Student: A phenylalanine on a strand marks this site on the C2 DOCK-type domain of mouse Dedicator of cytokinesis protein 1.

The target sequence is: RNDIYVTLVQGDFDKGSKTTAKNVEVTVSVYDEDGKRLEHVIFPGAGDEAISEYKSVIYYQVKQPRWFETLKVAIPIEDVNRSHLRFTFRHRSSQDSKDKSEKIFALAFVKLMRYDGTTLRDGEHDLIVYKAEAKKLEDAATYLSLPSTKGELEEKGHSATGKGMQSLGSCTISKDSFQISTLVC

The starting nanobody is: EVQLVESGGGLVQPGGSLRLSCAASGFDFLMYYMSWVRQAPGKGLEWVATIGLNNSIKDYVDSVKGRFTISRDNAKKSLYLQMNSLRAEDTAVYYCARVKGGHGSYDYRGQGTLVTVSS

Folding the sequences together gives this model.
């Protein structure tokens, strides 16, 4: 059993949003490498039942939210090496959040197993925020080929830049920022 | 029954050191960032430091950087503040606080421990 504590730390979405689109909600899920969502693996608080999808607090008229919301993610050990955290971002109406179909404007992700076979390093991760302008970005097969953290992009600069340009296609890295932290127990 | 209990305050001369402790109970300590905040006599609350879920993520108010170190021991469910090179302006009641959301929000704090820095 691997328990991973994931903290939604903060984001900065001031980089091209209209005033009415500030109210940022992040949705957190766990997906496998085939794009299937893992069900009932997220524990949002002590004593709470497991859920499959978590939606953050929305700070009214804030475009630089500081969430500090921690989730416990509990995944069978045999699933960790093919699982990733998936973060989708929506602007919610400031006066009325009735439209649950509001479009995803951005996506971020991070694999729970590093390329060297170790678990995700404890600490802060600055995730790359991809613009969700094309519907195909929501498909895991599309985004899992992309770098997930700014550190990963820097470490594999030449290789990622070459492959990144080809594999990005219609995918564009946003100037927005999103930070999580993780602790593996 | 969230409880946060601070200790370790006292009277110390300028340039001295103190170590504050905070014992946490009644909640999953690993689910929360923790902070120290302080209140000088007749003043409002001032944020001092925040620590993430382990000892790798720390942030401080500028006036204490290089002098104070926040730390936590998750096995003991305890939060600490090592205060070195203390100054008269550090005189305050220090509170252990549980972070709930950003923007300076805390849902629980303890009763506080008094630190007096005086000749």
């Amino acid at each position: 059993r691997n328990d991973i504590y994931v903290t939604l730390v903060q984001g900065d979405f001031d980089k091209g949003s209209k005033t009415t689109a500030k109210n940022v909600e992040v949705t957190v899920s766990v997906y496998d490498e085939d794009g299937k969502r893992l069900e009932h693996v997220i524990f949002p608080g002590a004593g709470d039942e497991a859920i499959s999808e978590y939606k953050s607090v929305i700070y009214y008229q804030v475009k630089q939210p500081r969430w500090f919301e921690t989730l416990k993610v509990a995944i069978p050990i045999e699933d960790v090496n093919r699982s990733h955290l998936r973060f989708t971002f929506r602007h919610r109406s400031s006066q009325d959040s009735k439209d649950k179909s509001e479009k995803i404007f951005a996506l971020a992700f991070v694999k729970l197993m590093r390329y060297d076979g170790t678990t995700l390093r404890d600490g802060e991760h600055d995730l790359i925020v991809y613009k969700a302008e094309a519907k195909k970005l929501e498909d895991a097969a599309t985004y899992l080929s992309l770098p997930s953290t700014k550190g990963e992009l820097e470490e594999k600069g030449h290789s990622a830049t070459g492959k990144g340009m080809q594999s990005l296609g219609s995918c564009t890295i946003s100037k927005d920022s999103f930070q999580i932290s993780t602790l593996v127990c | 029954e969230v409880q946060l209990v601070e200790s370790g305050g006292g009277l110390v001369q300028p340039g001295g050191s103190l170590r504050l402790s905070c014992a946490a109970s009644g909640f999953d300590f690993l689910m929360y960032y923790m902070s120290w905040v302080r209140q000088a006599p007749g003043k409002g609350l001032e944020w001092v430091a925040t620590i993430g879920l382990n000892n790798s993520i720390k942030d401080y108010v500028d006036s204490v950087k290089g002098r104070f170190t926040i730390s936590r021991d998750n096995a003991k469910k305890s939060l600490y503040l090592q205060m070195n090179s203390l100054r008269a302006e550090d005189t305050a009641v220090y509170y252990c606080a549980r972070v709930k959301g950003g923007h300076g929000s805390y849902d629980y704090r303890g009763q506080g421990t008094l630190v007096t820095v005086s000749s």

How do they meet?

Tutor: The structures and binding effects here are all computed estimates, not measurements. Numbering is sequential along each chain, with no antibody scheme. That phenylalanine, target Phe68, meets binder Tyr33 in CDR1 and Val99 in CDR3. Binder Leu30 and Met31 rest on target Tyr5, while CDR2 covers target Gly123, Glu124 and Leu183. Each step is compared with the parent sequence, the best design so far.

Student: Does N54H in CDR2, with H103P in CDR3, reduce affinity?

Tutor: No, predicted affinity stays about level, so the parent sequence stands. Binder Asn54 lies against target Leu183, which histidine only grazes. Pro103 keeps the contact with target Arg66 and adds Phe68, while binder Gly102 switches its backbone hydrogen bond from target Arg66 to Trp67. Gains and losses may cancel.

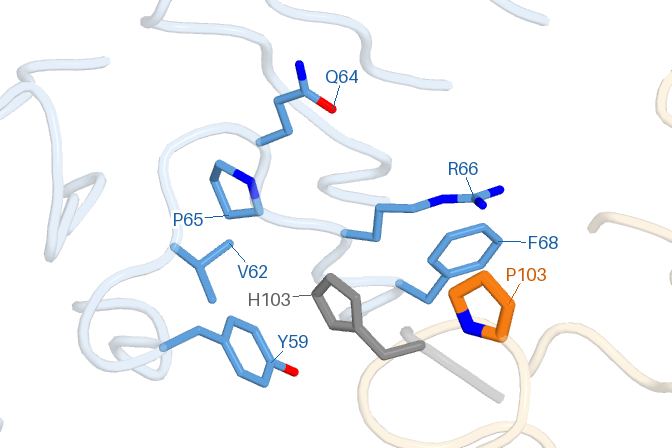
H103P near target Tyr59, Arg66 and Phe68, with the old side chain gray, the new one orange and target residues blue. The close-ups each come from a single predicted structure, whose polar contacts are dashed; the text counts only contacts that most of the models share.

Student: What would you expect from I57Y in CDR2 together with H103P?

Tutor: Weaker predicted binding. Binder Ile57 sits against target Gly123 and Glu124, whereas tyrosine hardly reaches Glu124. Pro103 trades target Arg66 for Phe68, and binder Tyr33, Leu53 and Val99 lose contacts. Neither replacement can be blamed alone.

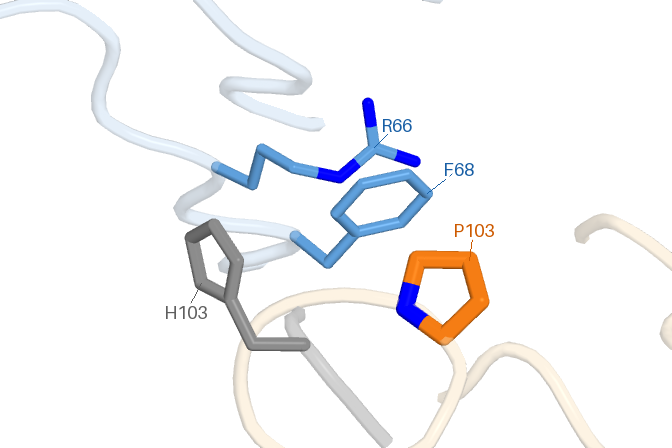
H103P beside target Arg66 and Phe68, with the old binder overlaid on the new pose.

Student: Is N55S in CDR2, with G104Y in CDR3, affinity-enhancing or affinity-reducing?

Tutor: It is expected to be reducing. Binder position 55 has no stable contact either way. Tyr104 reaches target Phe68, unlike glycine, but hydrogen bonds from binder Met31 to target Thr70 and binder Tyr33 to target Ser181 disappear. Those losses may outweigh the new contacts.

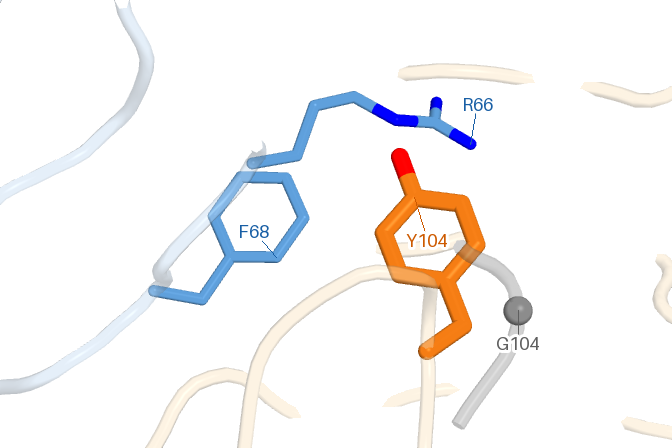
G104Y with target Arg66 and Phe68.

Student: True or false: M31F in CDR1 would boost affinity.

Tutor: False; predicted affinity slips slightly. Binder Met31 nestles among target Tyr5, Thr70 and Leu71, its backbone hydrogen-bonded to Thr70. Phenylalanine keeps all this and adds target Gly45 and Lys72, so the contacts don't explain the dip. Perhaps a flexible chain fits better than a rigid ring.

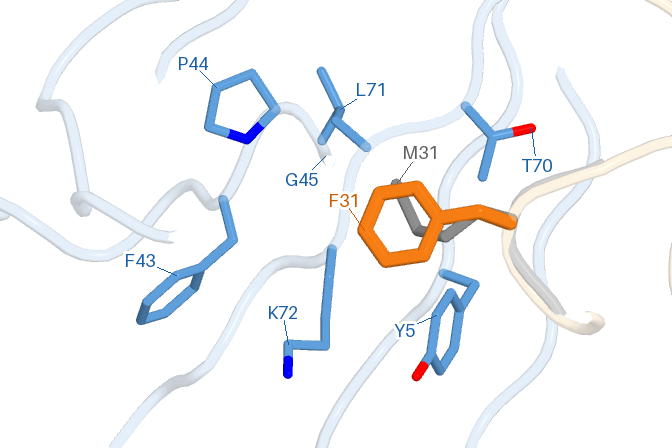
M31F among target Tyr5, Gly45, Thr70, Leu71 and Lys72.

Student: Does L30I in CDR1, with I57F, reduce affinity?

Tutor: Yes, the predicted drop is large. Binder Leu30 touches target Tyr5, and binder Ile57 touches target Gly123 and Glu124, but the variant cannot be placed reliably, leaving no new contacts to interpret.

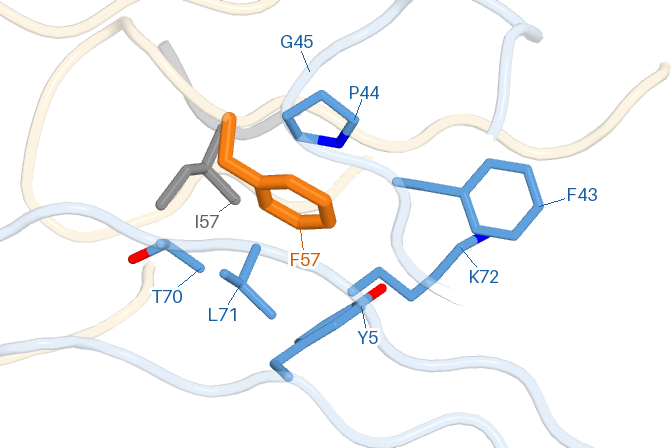
I57F with the old binder overlaid on the new pose, and target Tyr5, Pro44 and Thr70 drawn.

Student: What would H103W do to binding, if anything?

Tutor: It is predicted to weaken it. Binder His103 leans on target Arg66; tryptophan leans on Phe68 instead. CDR2 also loses contacts with target Leu183 and Gly123, suggesting that the bulky ring disturbs the fit elsewhere.

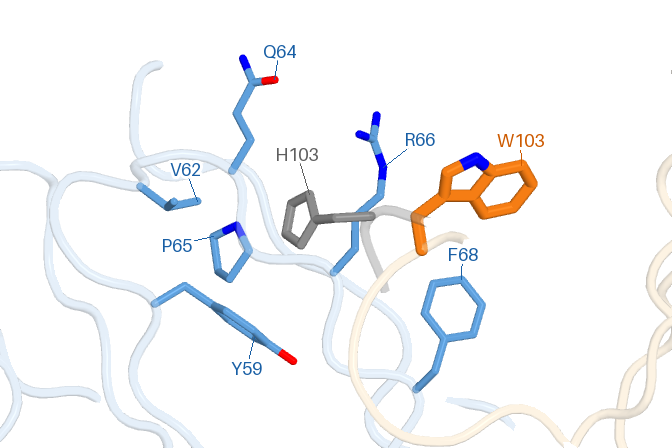
H103W near target Tyr59, Arg66 and Phe68.

Student: Should Y33T with N54A enhance or reduce affinity?

Tutor: Neither is expected. Binder Tyr33 contacts target Thr7 and Phe68 and hydrogen-bonds to Ser181. Threonine still touches target Phe68, and bonds to its backbone and to Thr70. Ala54 gives up target Leu183 and just brushes Ser181. The pose shifts and binder Met31 loses target Thr70, so the new bonds may merely compensate.

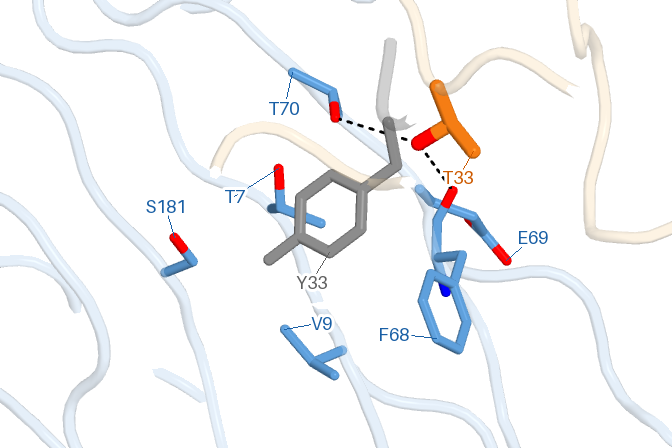
Y33T with target Thr7, Phe68, Thr70 and Ser181.

Student: True or false: M31N with H103Q would raise affinity.

Tutor: False; computed affinity falls sharply, and no trustworthy pose emerges. Short, polar asparagine may be a poor substitute for methionine against target Tyr5 and Leu71, but the binder's histidine beside target Arg66 changes too.

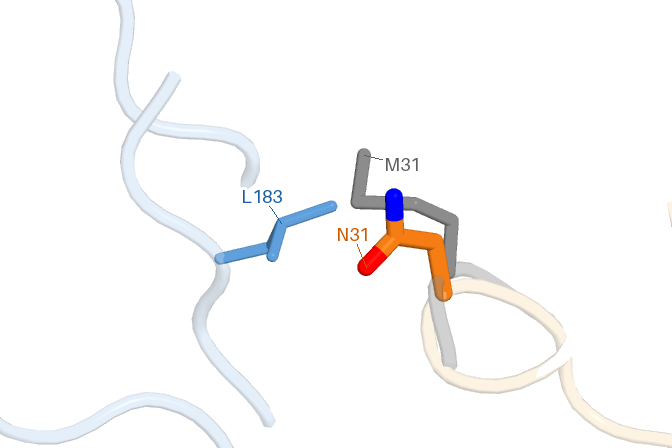
M31N and target Leu183, with the old binder overlaid on the new pose.

Student: Do L53F and S56L, both in CDR2, reduce affinity?

Tutor: Yes, greatly, in the prediction. Binder Leu53 rests on target Leu183, and binder Ser56 skims target Gly123. The larger side chains may crowd this edge, though the new pose is too uncertain to tell.

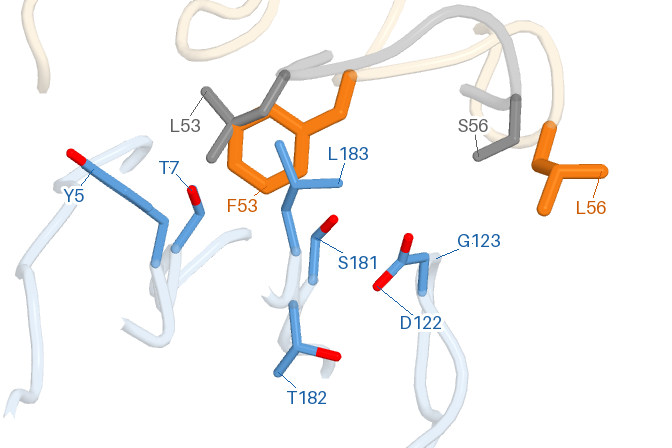
L53F and S56L with target Asp122, Gly123 and Leu183.

Student: What would you expect from I57Y alone?

Tutor: Essentially no predicted change, so the starting design remains the parent sequence. Tyrosine keeps isoleucine's contact with target Glu124, but not Gly123. Binder Leu53 leaves target Leu183, perhaps offset by CDR3 gains at target Pro65 and Arg66.

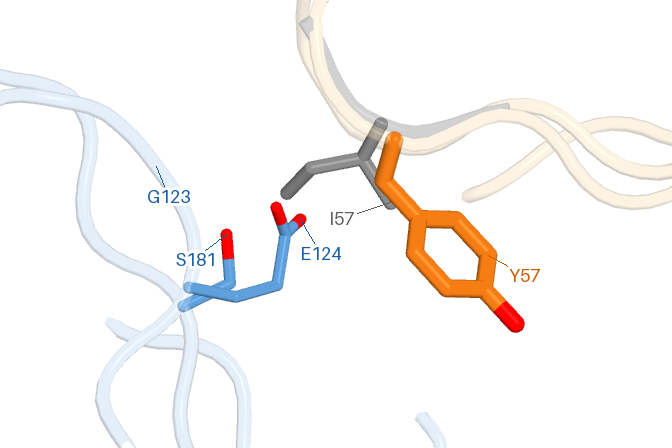
I57Y beside target Gly123, Glu124 and Ser181.

Student: Is N54H with I57Y enhancing or reducing?

Tutor: It is expected to be enhancing, and this becomes the parent sequence. Binder His54 keeps asparagine's contact with target Leu183 and adds hydrogen bonds to Ser181 and the Gly123 backbone. Binder Tyr57 now lies across target Val9, Phe68 and Glu124, and binder Ser56 bonds to that glutamate, although binder Tyr33 and Leu53 lose contacts. Since I57Y alone and N54H with H103P are both neutral, the replacements may cooperate.

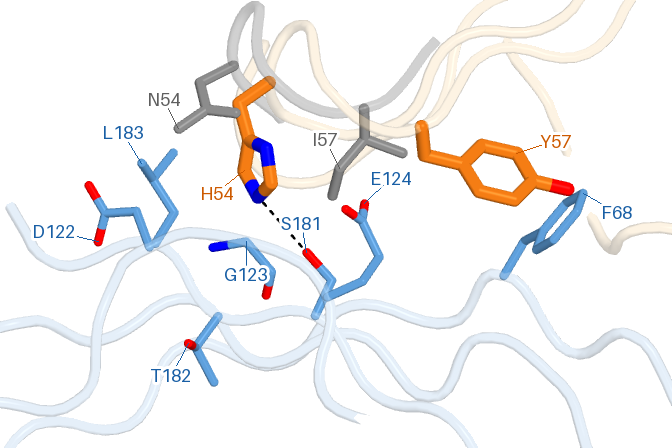
N54H and I57Y with target Phe68, Gly123, Glu124, Ser181 and Leu183.

Student: True or false: Y57S would now boost affinity.

Tutor: True; predicted affinity rises slightly, and serine is carried forward. The ring's packing gives way to a hydrogen bond with target Glu124, while binder Ser56 loses its own bond there. A small hydroxyl donor plausibly suits that carboxylate.

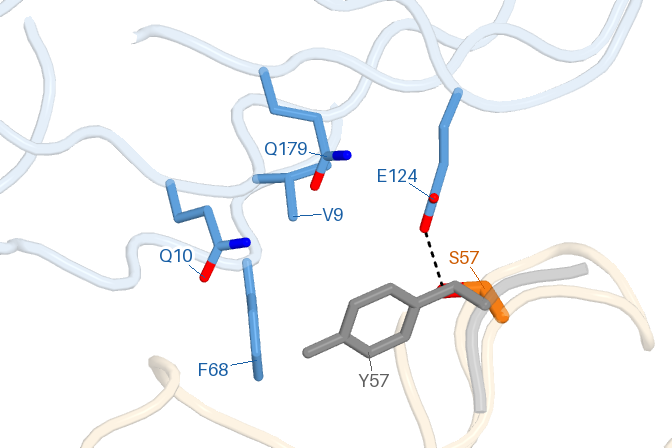
Y57S near target Val9, Phe68 and Glu124.

Student: Does Y33D with H103A reduce affinity?

Tutor: Yes, modelled binding is far weaker, with no dependable pose. In the parent sequence, Tyr33 covers target Thr7 and Phe68, while binder His103 meets target Tyr59, Pro65 and Arg66. Burying aspartate's charge beside a phenyl ring could be costly, but its effect cannot be separated from alanine's.

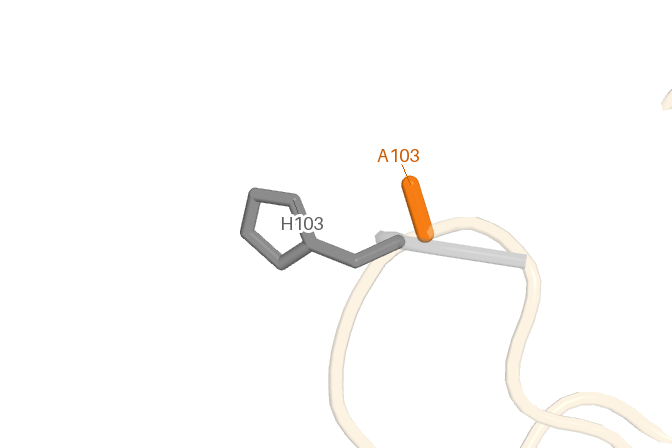
H103A with the old binder overlaid on the new pose, and no target residue near enough to draw.

Student: What would L30I with H54G do to binding?

Tutor: They are predicted to strengthen it slightly, and both enter the parent sequence. Binder Ile30 touches target Tyr5 and Leu183, as leucine does. Gly54 gives up histidine's packing and its bonds, by now to the backbones of target Gly123 and Thr182. However, binder Tyr33 regains its bond to target Ser181, and binder Leu53 returns to target Leu183. Glycine may give them room, though neither replacement is isolated.

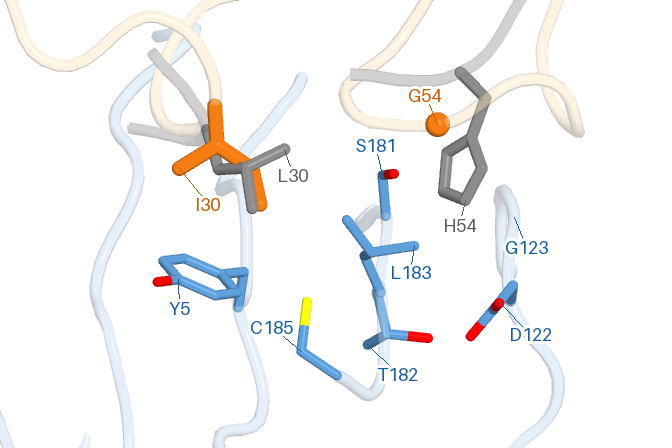
L30I and H54G with target Tyr5, Gly123, Ser181 and Leu183.

Student: Would I30L with H103P enhance or reduce affinity?

Tutor: Neither is expected, and the parent sequence stays. Both isomers at binder position 30 contact target Tyr5 and Leu183. Binder His103 has no lasting contact in this background; proline reaches target Tyr59, without evident benefit.

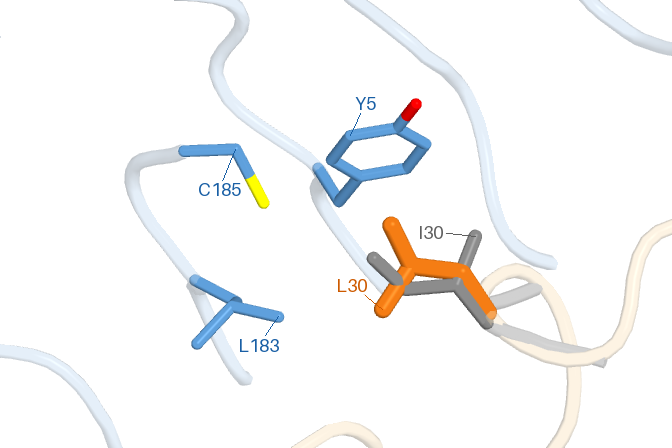
I30L beside target Tyr5, Leu183 and Cys185.

Student: True or false: I30M with M31Q would boost affinity.

Tutor: False; predicted affinity drops steeply. Binder Met30 keeps target Tyr5 but exchanges Leu183 for Cys185. Binder Gln31 loses target Leu71 while hydrogen-bonding to the backbones of target Phe43, Pro44 and Thr70. Those bonds may not repay stripping water from an amide, though either replacement could be responsible.

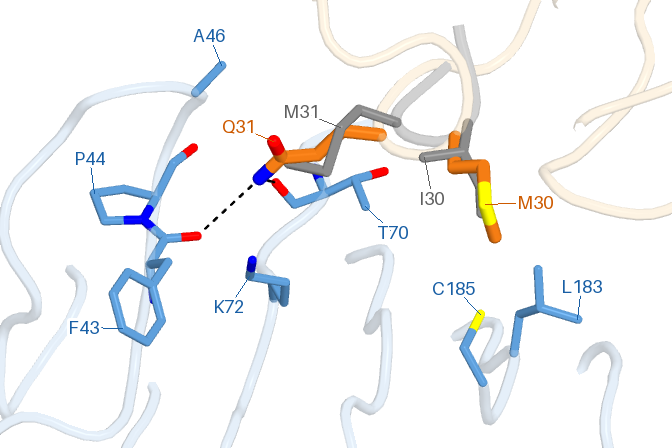
I30M and M31Q with target Phe43, Pro44, Thr70, Leu183 and Cys185.

Student: Which design comes out best overall?

Tutor: The one carrying L30I, N54G and I57S. It is predicted to bind far better than the start, with a confidently modelled interface.

Its sequence is: EVQLVESGGGLVQPGGSLRLSCAASGFDFIMYYMSWVRQAPGKGLEWVATIGLGNSSKDYVDSVKGRFTISRDNAKKSLYLQMNSLRAEDTAVYYCARVKGGHGSYDYRGQGTLVTVSS

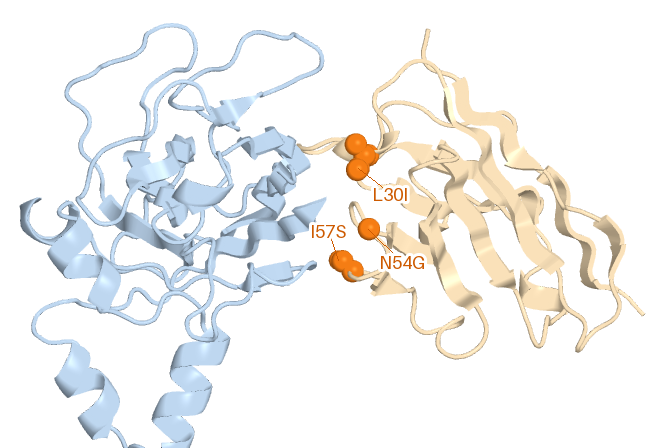
The whole final complex, with the target pale blue, the binder pale orange and side chains that differ from the start as orange spheres.

Student: So what does this target want from a binder?

Tutor: The predictions favor nonpolar packing across its strands: binder Ile30 or Leu30 on target Tyr5 and Leu183, flexible Met31 by target Thr70 and Leu71, Leu53 on target Leu183, and Tyr33 and Val99 on target Phe68. They also favor hydrogen bonds around that patch, from binder Tyr33 to target Ser181 and Glu124, from a small Ser57 to target Glu124, and from the binder's Gly102 backbone to target Tyr59 and Arg66. Binder position 54 can do without a side chain.

They disfavor tryptophan at binder position 103 and, mildly, phenylalanine at 31. On the weaker evidence of paired replacements, they also discourage amides at 31, aspartate at 33, phenylalanine at 57, and added bulk at 53, 56 or 104.